# Mutating a minibinder against a PIN domain-containing protein

The surface this binder covers on its target, a PIN domain-containing protein, runs across helices, loops and a short stretch of strand, mixing greasy side chains with charged and polar ones. The binder is a largely helical chain of 89 residues.

Target sequence: MDNRVFLDTNYFIDAIHRKPEKNILEALIGYAAYVSPISVPIYCYLFKIEVPNDNLSIQIEKFRFVDLTREILEKAVSGPTKDLEDNIQLHSAAEAECDYFLTNDEELLKMKFFGKTKIASKLSDNYS

Starting binder: SQSFFGKSKKEFEKELLEELEKDEKGKKFVEYFRKKGDVVSISILLTLYTIVQLAERGASYETLEKVYEEFAPDYEEVYKLFKEVFGNN

Every structure and binding outcome here comes from a prediction model, with nothing measured at the bench. Each candidate adds mutations to the current lead, the best binder so far, and is compared with it.

## p.Lys9His/p.Ser43Ile

Q: What do histidine in the binder's helix 1 and isoleucine in helix 3 bring?

A: A far poorer predicted binder, with no reliable pose. Lys9 forms a salt bridge with target Glu26, while Ser43 only grazes target Pro20, Asn23 and Glu26. Lost charge or added bulk could be responsible.

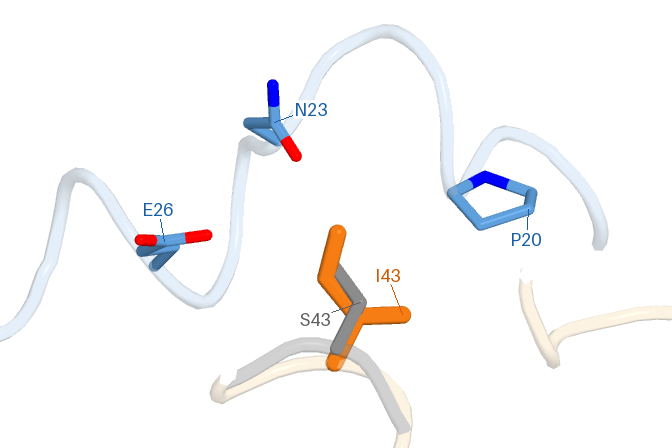
p.Ser43Ile, laid onto the earlier pose, near target Pro20, Asn23 and Glu26, with the old side chain gray, the new one orange and target residues blue. Only one of the repeated predictions is pictured each time, with dashes for its possible hydrogen bonds; the text follows the consensus of the predictions, so the two can differ.

## p.Lys7Trp

Q: How does tryptophan fare in the binder's N-terminal loop?

A: It underperforms in silico. Lys7 hydrogen-bonds to target Gly30 backbone to backbone, and the mutant cannot be placed with confidence. Tryptophan could in principle make the same bond, so the contacts leave this unexplained.

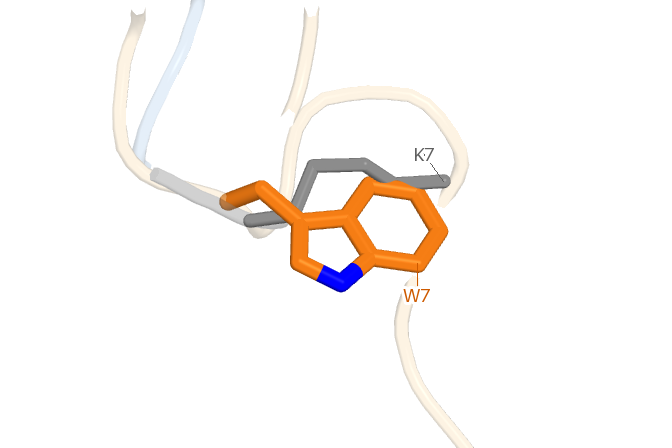
p.Lys7Trp, with no target residue close enough to draw.

## p.Phe5Asp

Q: What if a ring in the same loop becomes an acid?

A: The modelled interaction gets much weaker. Phe5 nestles among target Leu25, Leu28, Ile29, Ala33, Lys62 and Phe63, and its backbone bonds to target Gly30. Aspartate yields no dependable pose, probably because a small, charged group suits this greasy patch badly.

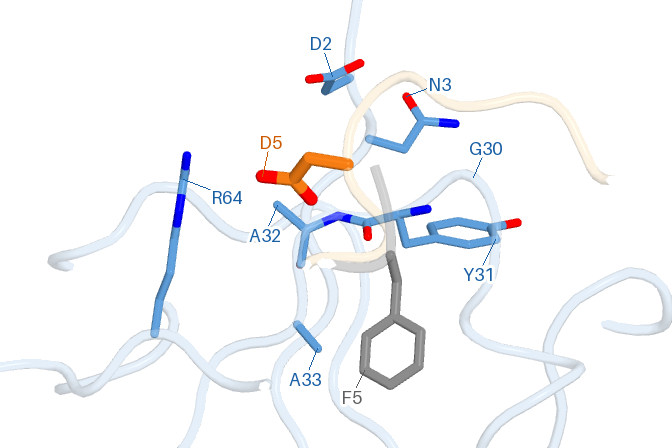
p.Phe5Asp, laid onto the earlier pose, near target Gly30, Tyr31, Ala32, Ala33 and Arg64.

## p.Gly6Thr/p.Glu70Met

Q: What comes of threonine in the loop and methionine in helix 4?

A: The pair is predicted to be very harmful. In the current lead, Gly6 shares a backbone hydrogen bond with target Tyr31 and Glu70 leans on target Arg18. The candidate's placement is uncertain. Branched threonine may strain the loop, but either mutation could be at fault.

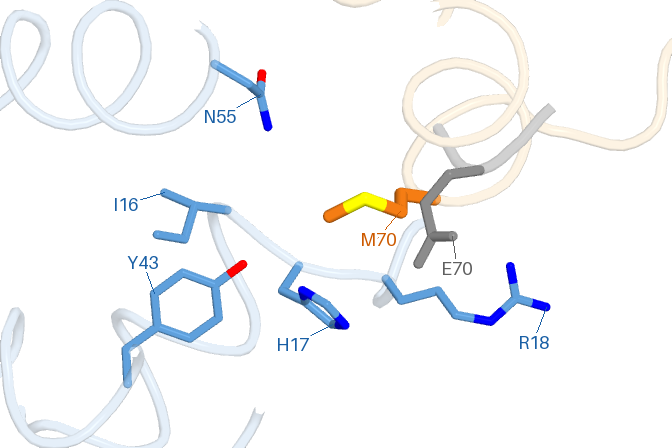
p.Glu70Met near target Ile16, His17, Arg18, Tyr43 and Asn55.

## p.Thr50Asp

Q: What does a negative charge do at this helix 3 position?

A: It makes a far better predicted binder, which becomes the current lead. Thr50 only brushes target Asn55, Ile58, Gln59 and Lys62. Asp50 forms salt bridges with target Arg18 and Lys62 and a hydrogen bond with Gln59. The gain likely comes from setting a carboxylate between positive side chains.

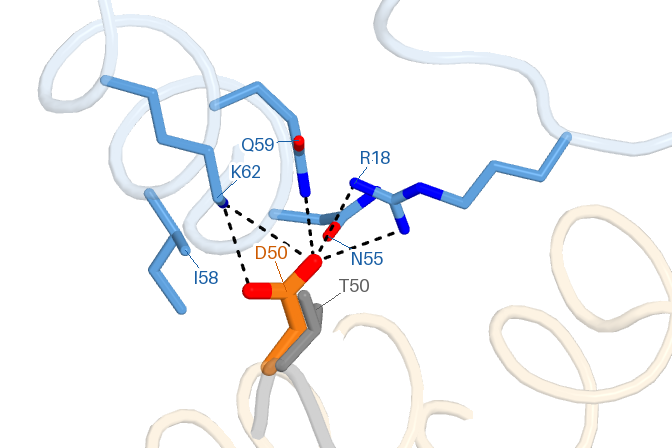
p.Thr50Asp with target Arg18, Asn55, Ile58, Gln59 and Lys62.

## p.Leu54Phe

Q: How does a larger hydrophobe fare further along helix 3?

A: The modelled interaction weakens. Both leucine and phenylalanine rest against target Asp54, Asn55 and Ile58, but binder Phe71 loses touch with target Ile16. The ring finds no new partner and may nudge the binder out of position.

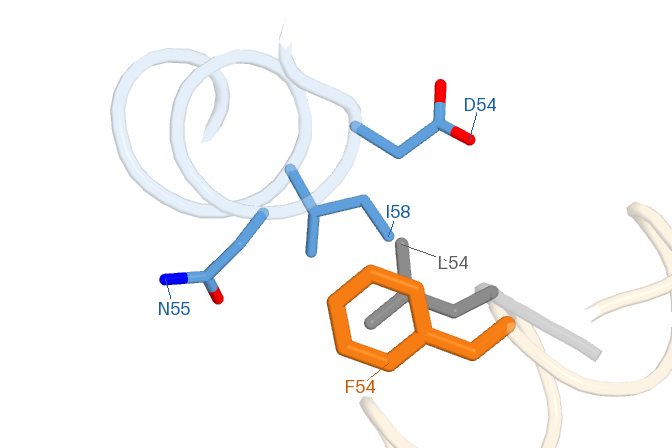
p.Leu54Phe with target Asp54, Asn55 and Ile58.

## p.Val67Ile/p.Glu69Ser

Q: What happens when one helix 4 residue grows and another shrinks?

A: Predicted binding stays about level, and the current lead stands. Ile67 settles against target Asn55, which valine only skims, while Ser69 gives up Glu69's backbone hydrogen bond with target Lys19. Binder Arg57 and Phe71 also slip off target Ile58 and Ile16, respectively. Gains and losses may cancel.

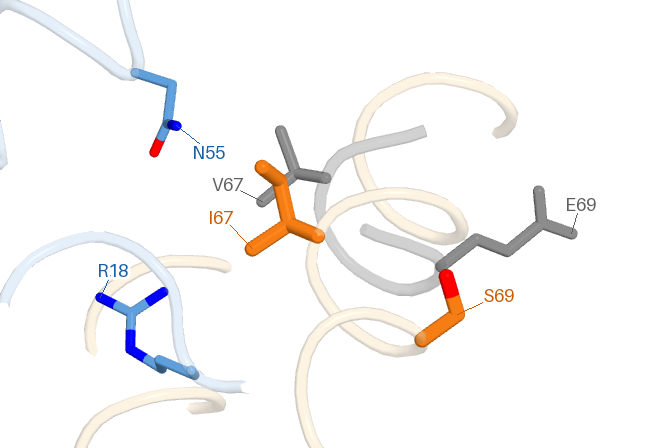
p.Val67Ile/p.Glu69Ser with target Arg18 and Asn55.

## p.Gln2Asn

Q: What about a shorter amide near the binder's N-terminus?

A: It is predicted to be harmless, though no real help, and is not kept. Either side chain makes only glancing contact with target Arg64, so little seems to be at stake.

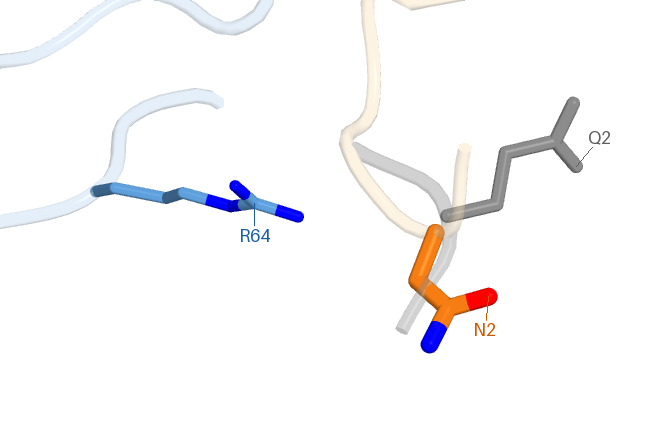
p.Gln2Asn beside target Arg64.

## p.Phe5His/p.Glu70His

Q: How do histidines fare in both the loop and helix 4?

A: This candidate underperforms badly in silico. His5 leaves Phe5's hydrophobic patch for target Asp2, Ala32 and Arg64, and binder Gly6 loses its bond to target Tyr31. His70 hydrogen-bonds to the backbone of target His17 and Arg18, whereas Glu70 just grazes target Lys19. The displaced loop is the likelier culprit, though neither mutation is tested alone.

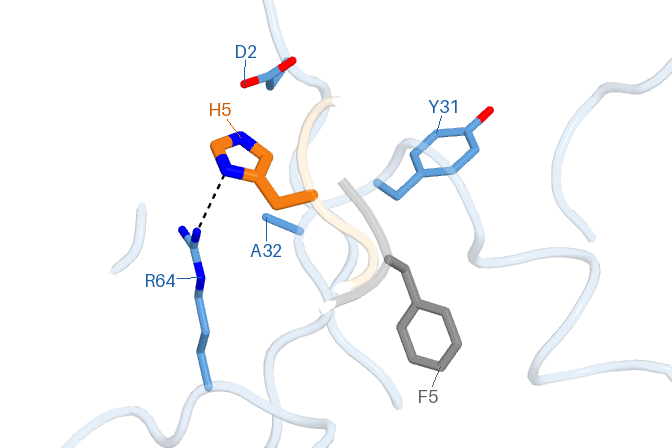
p.Phe5His with target Asp2, Tyr31, Ala32 and Arg64, the old binder laid onto the new pose.

## p.Phe5Asn

Q: What does a neutral amide do in place of the ring?

A: The result is a much poorer predicted binder. Asn5 lies against target Ala32 and Arg64 and bonds to the backbone of Ala33, while binder Phe4 moves onto target Leu25, formerly covered by Phe5. Binder Ser1 and Ser3 lose contacts too. Even an uncharged polar group seems unable to replace the hydrophobic packing.

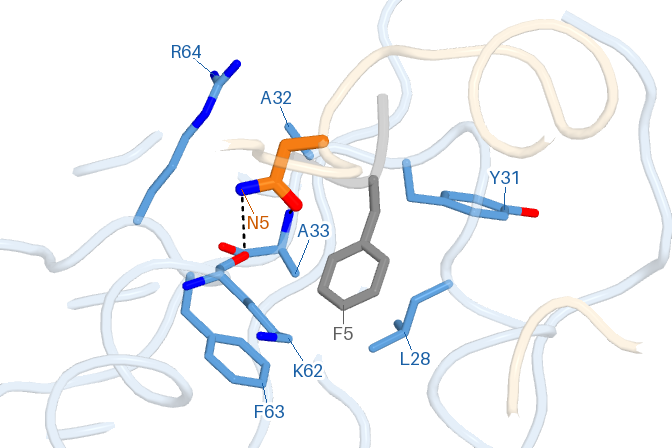
p.Phe5Asn with target Leu28, Ala32, Ala33, Phe63 and Arg64.

## p.Leu46Gln

Q: What follows when a helix 3 leucine turns polar?

A: The modelled interaction weakens sharply, and no trustworthy pose emerges. Leu46 sits against target Leu25, Arg18 and Lys62. Long basic side chains have greasy stems, so this site probably rewards hydrocarbon more than an amide.

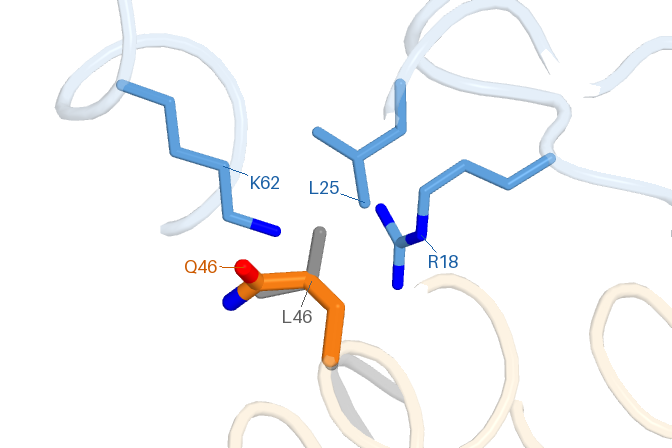
p.Leu46Gln with target Arg18, Leu25 and Lys62.

## p.Phe5Asn/p.Phe71Trp

Q: What if asparagine in the loop comes with tryptophan in helix 4?

A: Together they are predicted to be very harmful. Asn5 hardly reaches target Tyr31 and Arg64, leaving target Leu25 and Leu28 to binder Phe4. Trp71 trades Phe71's contacts with target Ile16 and His17 for Arg18 and Gln59. Asn5 alone already costs heavily, so tryptophan's own effect is unclear.

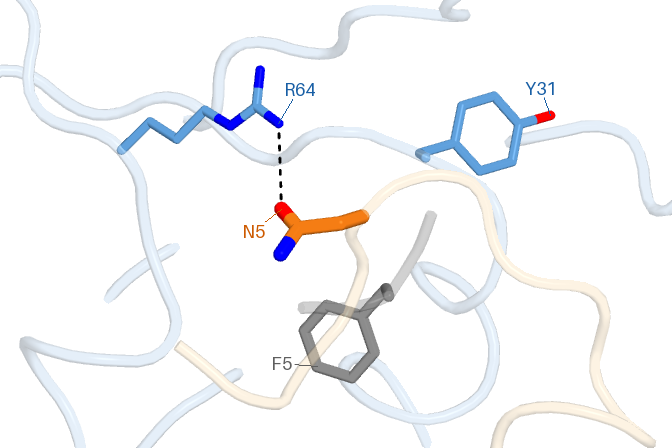
p.Phe5Asn with target Tyr31 and Arg64, the old binder laid onto the new pose.

## p.Gly6Ala/p.Phe71Tyr

Q: What do an added methyl in the loop and a hydroxyl in helix 4 do?

A: The candidate outperforms the current lead in silico and takes its place. Ala6 keeps the backbone bond to target Tyr31 and adds contact with target Asp2 and Ala32. Where Phe71 lies against target Ile16 and His17, Tyr71 leans on Arg18 and hydrogen-bonds to Asn55 and the Ile16 backbone. Either mutation, or both, could supply the gain.

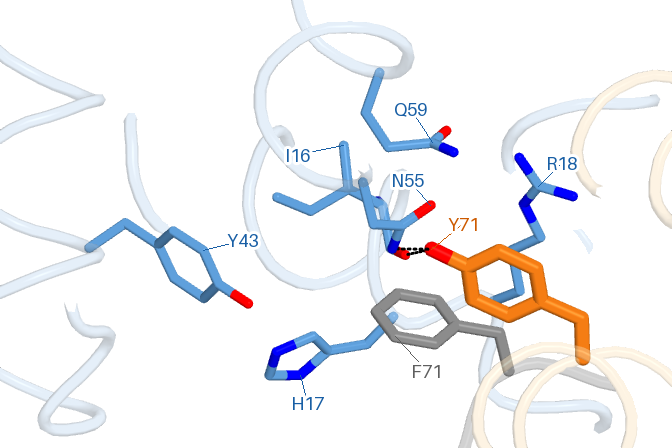
p.Phe71Tyr with target Ile16, His17, Arg18, Asn55 and Gln59.

## p.Phe5Ala/p.Gln53Val

Q: How do smaller, nonpolar residues fare in the loop and helix 3?

A: They give a far poorer predicted binder. The loop slips by a residue: Ala5 takes over Ala6's backbone bond to target Tyr31, and binder Phe4 moves to target Leu25, Leu28 and Gly30. Val53, like Gln53, only skims target Ile58. That points to the missing ring, although the mutations are not separated.

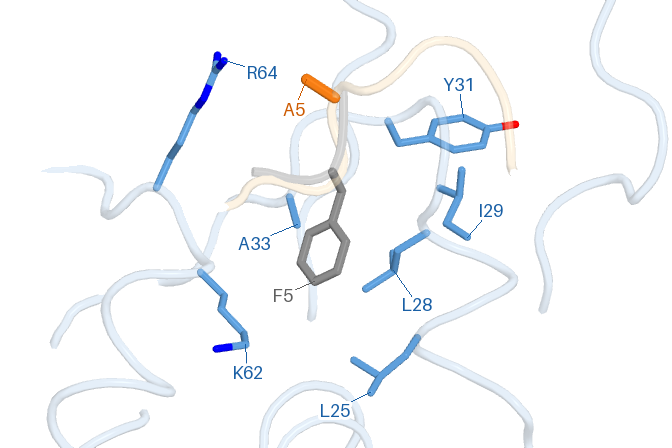
p.Phe5Ala with target Leu25, Leu28, Ile29, Tyr31 and Lys62.

## p.Ala72Gly/p.Lys80Glu

Q: What about glycine just after helix 4 and a charge reversal in helix 5?

A: The modelled interaction gets weaker. Neither position steadily touches the target, before or after. Yet binder Tyr71 loses its hydrogen bonds and binder Arg57 its salt bridge to target Asp54, while binder Lys9 gains contact with target Ile29. The effect looks indirect, perhaps from a looser backbone beside Tyr71.

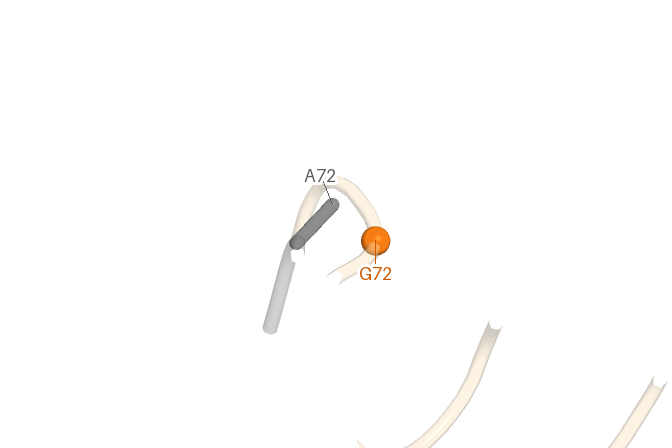
p.Ala72Gly, with no target residue close enough to draw.

## p.Val67Tyr

Q: What does another tyrosine do in helix 4?

A: It is predicted to be harmful. Val67 only brushes target Asn55, whereas Tyr67 hydrogen-bonds to target Arg18 and Gln59. However, binder Tyr71 loses its hydrogen bonds and binder Leu46 leaves target Arg18. The newcomer seems to disturb more than it adds.

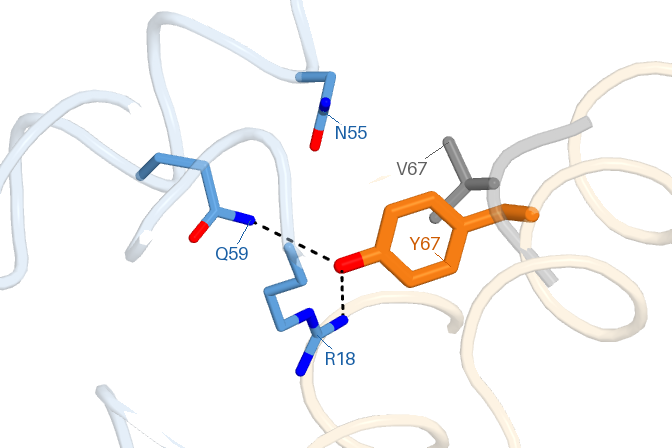
p.Val67Tyr with target Arg18, Asn55 and Gln59.

## p.Tyr71Phe

Q: What happens if position 71 reverts while Ala6 stays?

A: The reversion underperforms in silico. Phe71 returns to target Ile16 and His17 without the hydrogen bonds to Ile16 and Asn55. Binder Thr47 gains a bond to target Arg18, and Ala6 leaves target Asp2. Since only the hydroxyl is removed, this supports a contribution from Tyr71 itself.

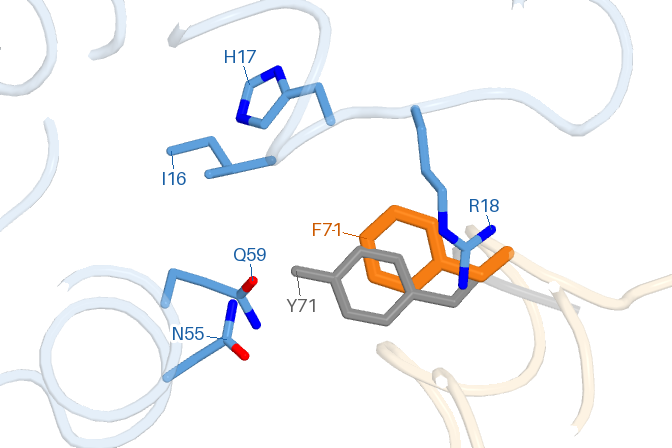
p.Tyr71Phe with target Ile16, His17, Arg18, Asn55 and Gln59.

## p.Phe5Glu

Q: How does a longer acid fare at loop position 5?

A: Predicted binding gets much weaker. The pose shifts, with Glu5 touching target Ala32 and forming a salt bridge with target Arg64. Binder Phe4 slides onto target Leu25 and Leu28, and Ala6 loses its bond to target Tyr31. The new ion pair apparently cannot repay the loss of Phe5's packing.

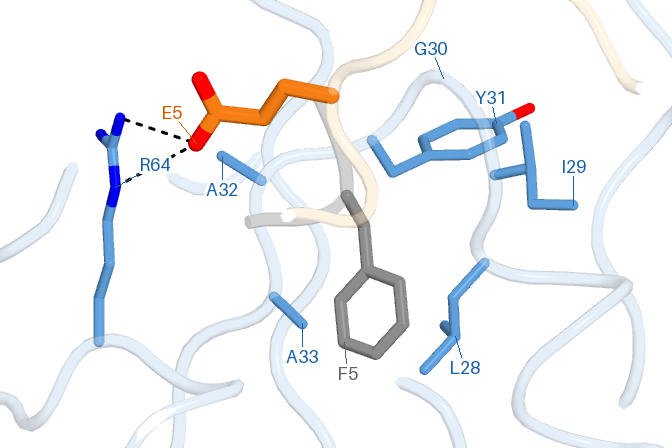
p.Phe5Glu with target Leu28, Ile29, Tyr31, Ala32 and Arg64.

## p.Glu70Val/p.Tyr71Phe

Q: What if these helix 4 neighbors both become more hydrophobic?

A: The candidate is a poorer predicted binder. Glu70 grazes target His17, and Val70 does little more, also brushing target Pro20. Phe71 rests on target His17 without tyrosine's hydrogen bonds, and binder Leu46 loses target Arg18. The outcome resembles p.Tyr71Phe alone, so the missing hydroxyl may be explanation enough.

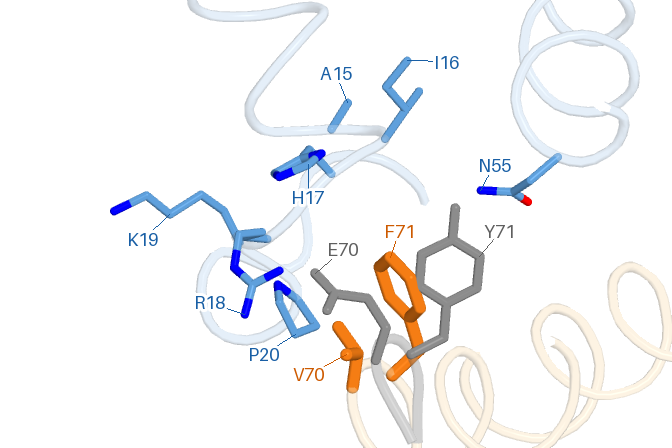
p.Glu70Val/p.Tyr71Phe with target Ile16, His17, Arg18, Pro20 and Asn55.

## The final binder

The best design carries p.Gly6Ala/p.Thr50Asp/p.Phe71Tyr. It is a far better predicted binder than the starting design, and its interface is modelled with confidence.

Final binder: SQSFFAKSKKEFEKELLEELEKDEKGKKFVEYFRKKGDVVSISILLTLYDIVQLAERGASYETLEKVYEEYAPDYEEVYKLFKEVFGNN

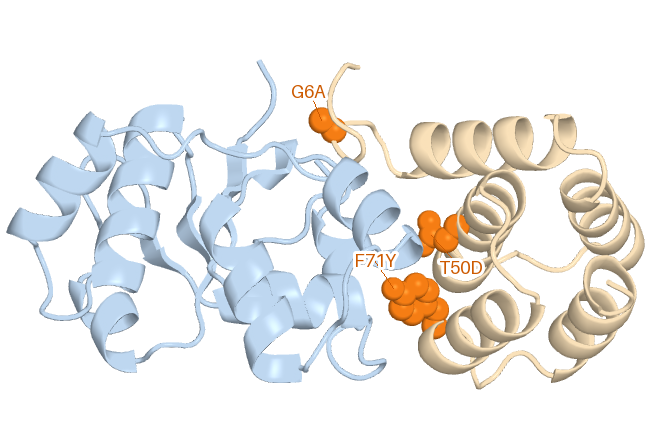
The whole final complex, target pale blue and binder pale orange, with side chains that differ from the start as orange spheres.

## What this target wants

The predictions favor a large hydrophobic ring at binder position 5, against target Leu25, Leu28, Ile29, Lys62 and Phe63. Every candidate with a small, polar or charged residue there fares far worse. The surrounding loop bonds through its backbone to target Gly30 and Tyr31, and accommodates glycine or alanine at position 6.

On helix 3, they favor leucine at 46, aspartate at 50 between target Arg18 and Lys62, and leucine over phenylalanine at 54. On helix 4, they favor tyrosine at 71, hydrogen-bonded to target Asn55 and the Ile16 backbone. The final model also keeps salt bridges from binder Lys9 to target Glu26 and from binder Arg57 to target Asp54 and Glu61, though neither binder residue is mutated alone.

The predictions argue against glutamine at binder position 46, bulky rings at 7 and 67, and new polar contacts that come at the expense of Phe5's packing or Tyr71's hydrogen bonds.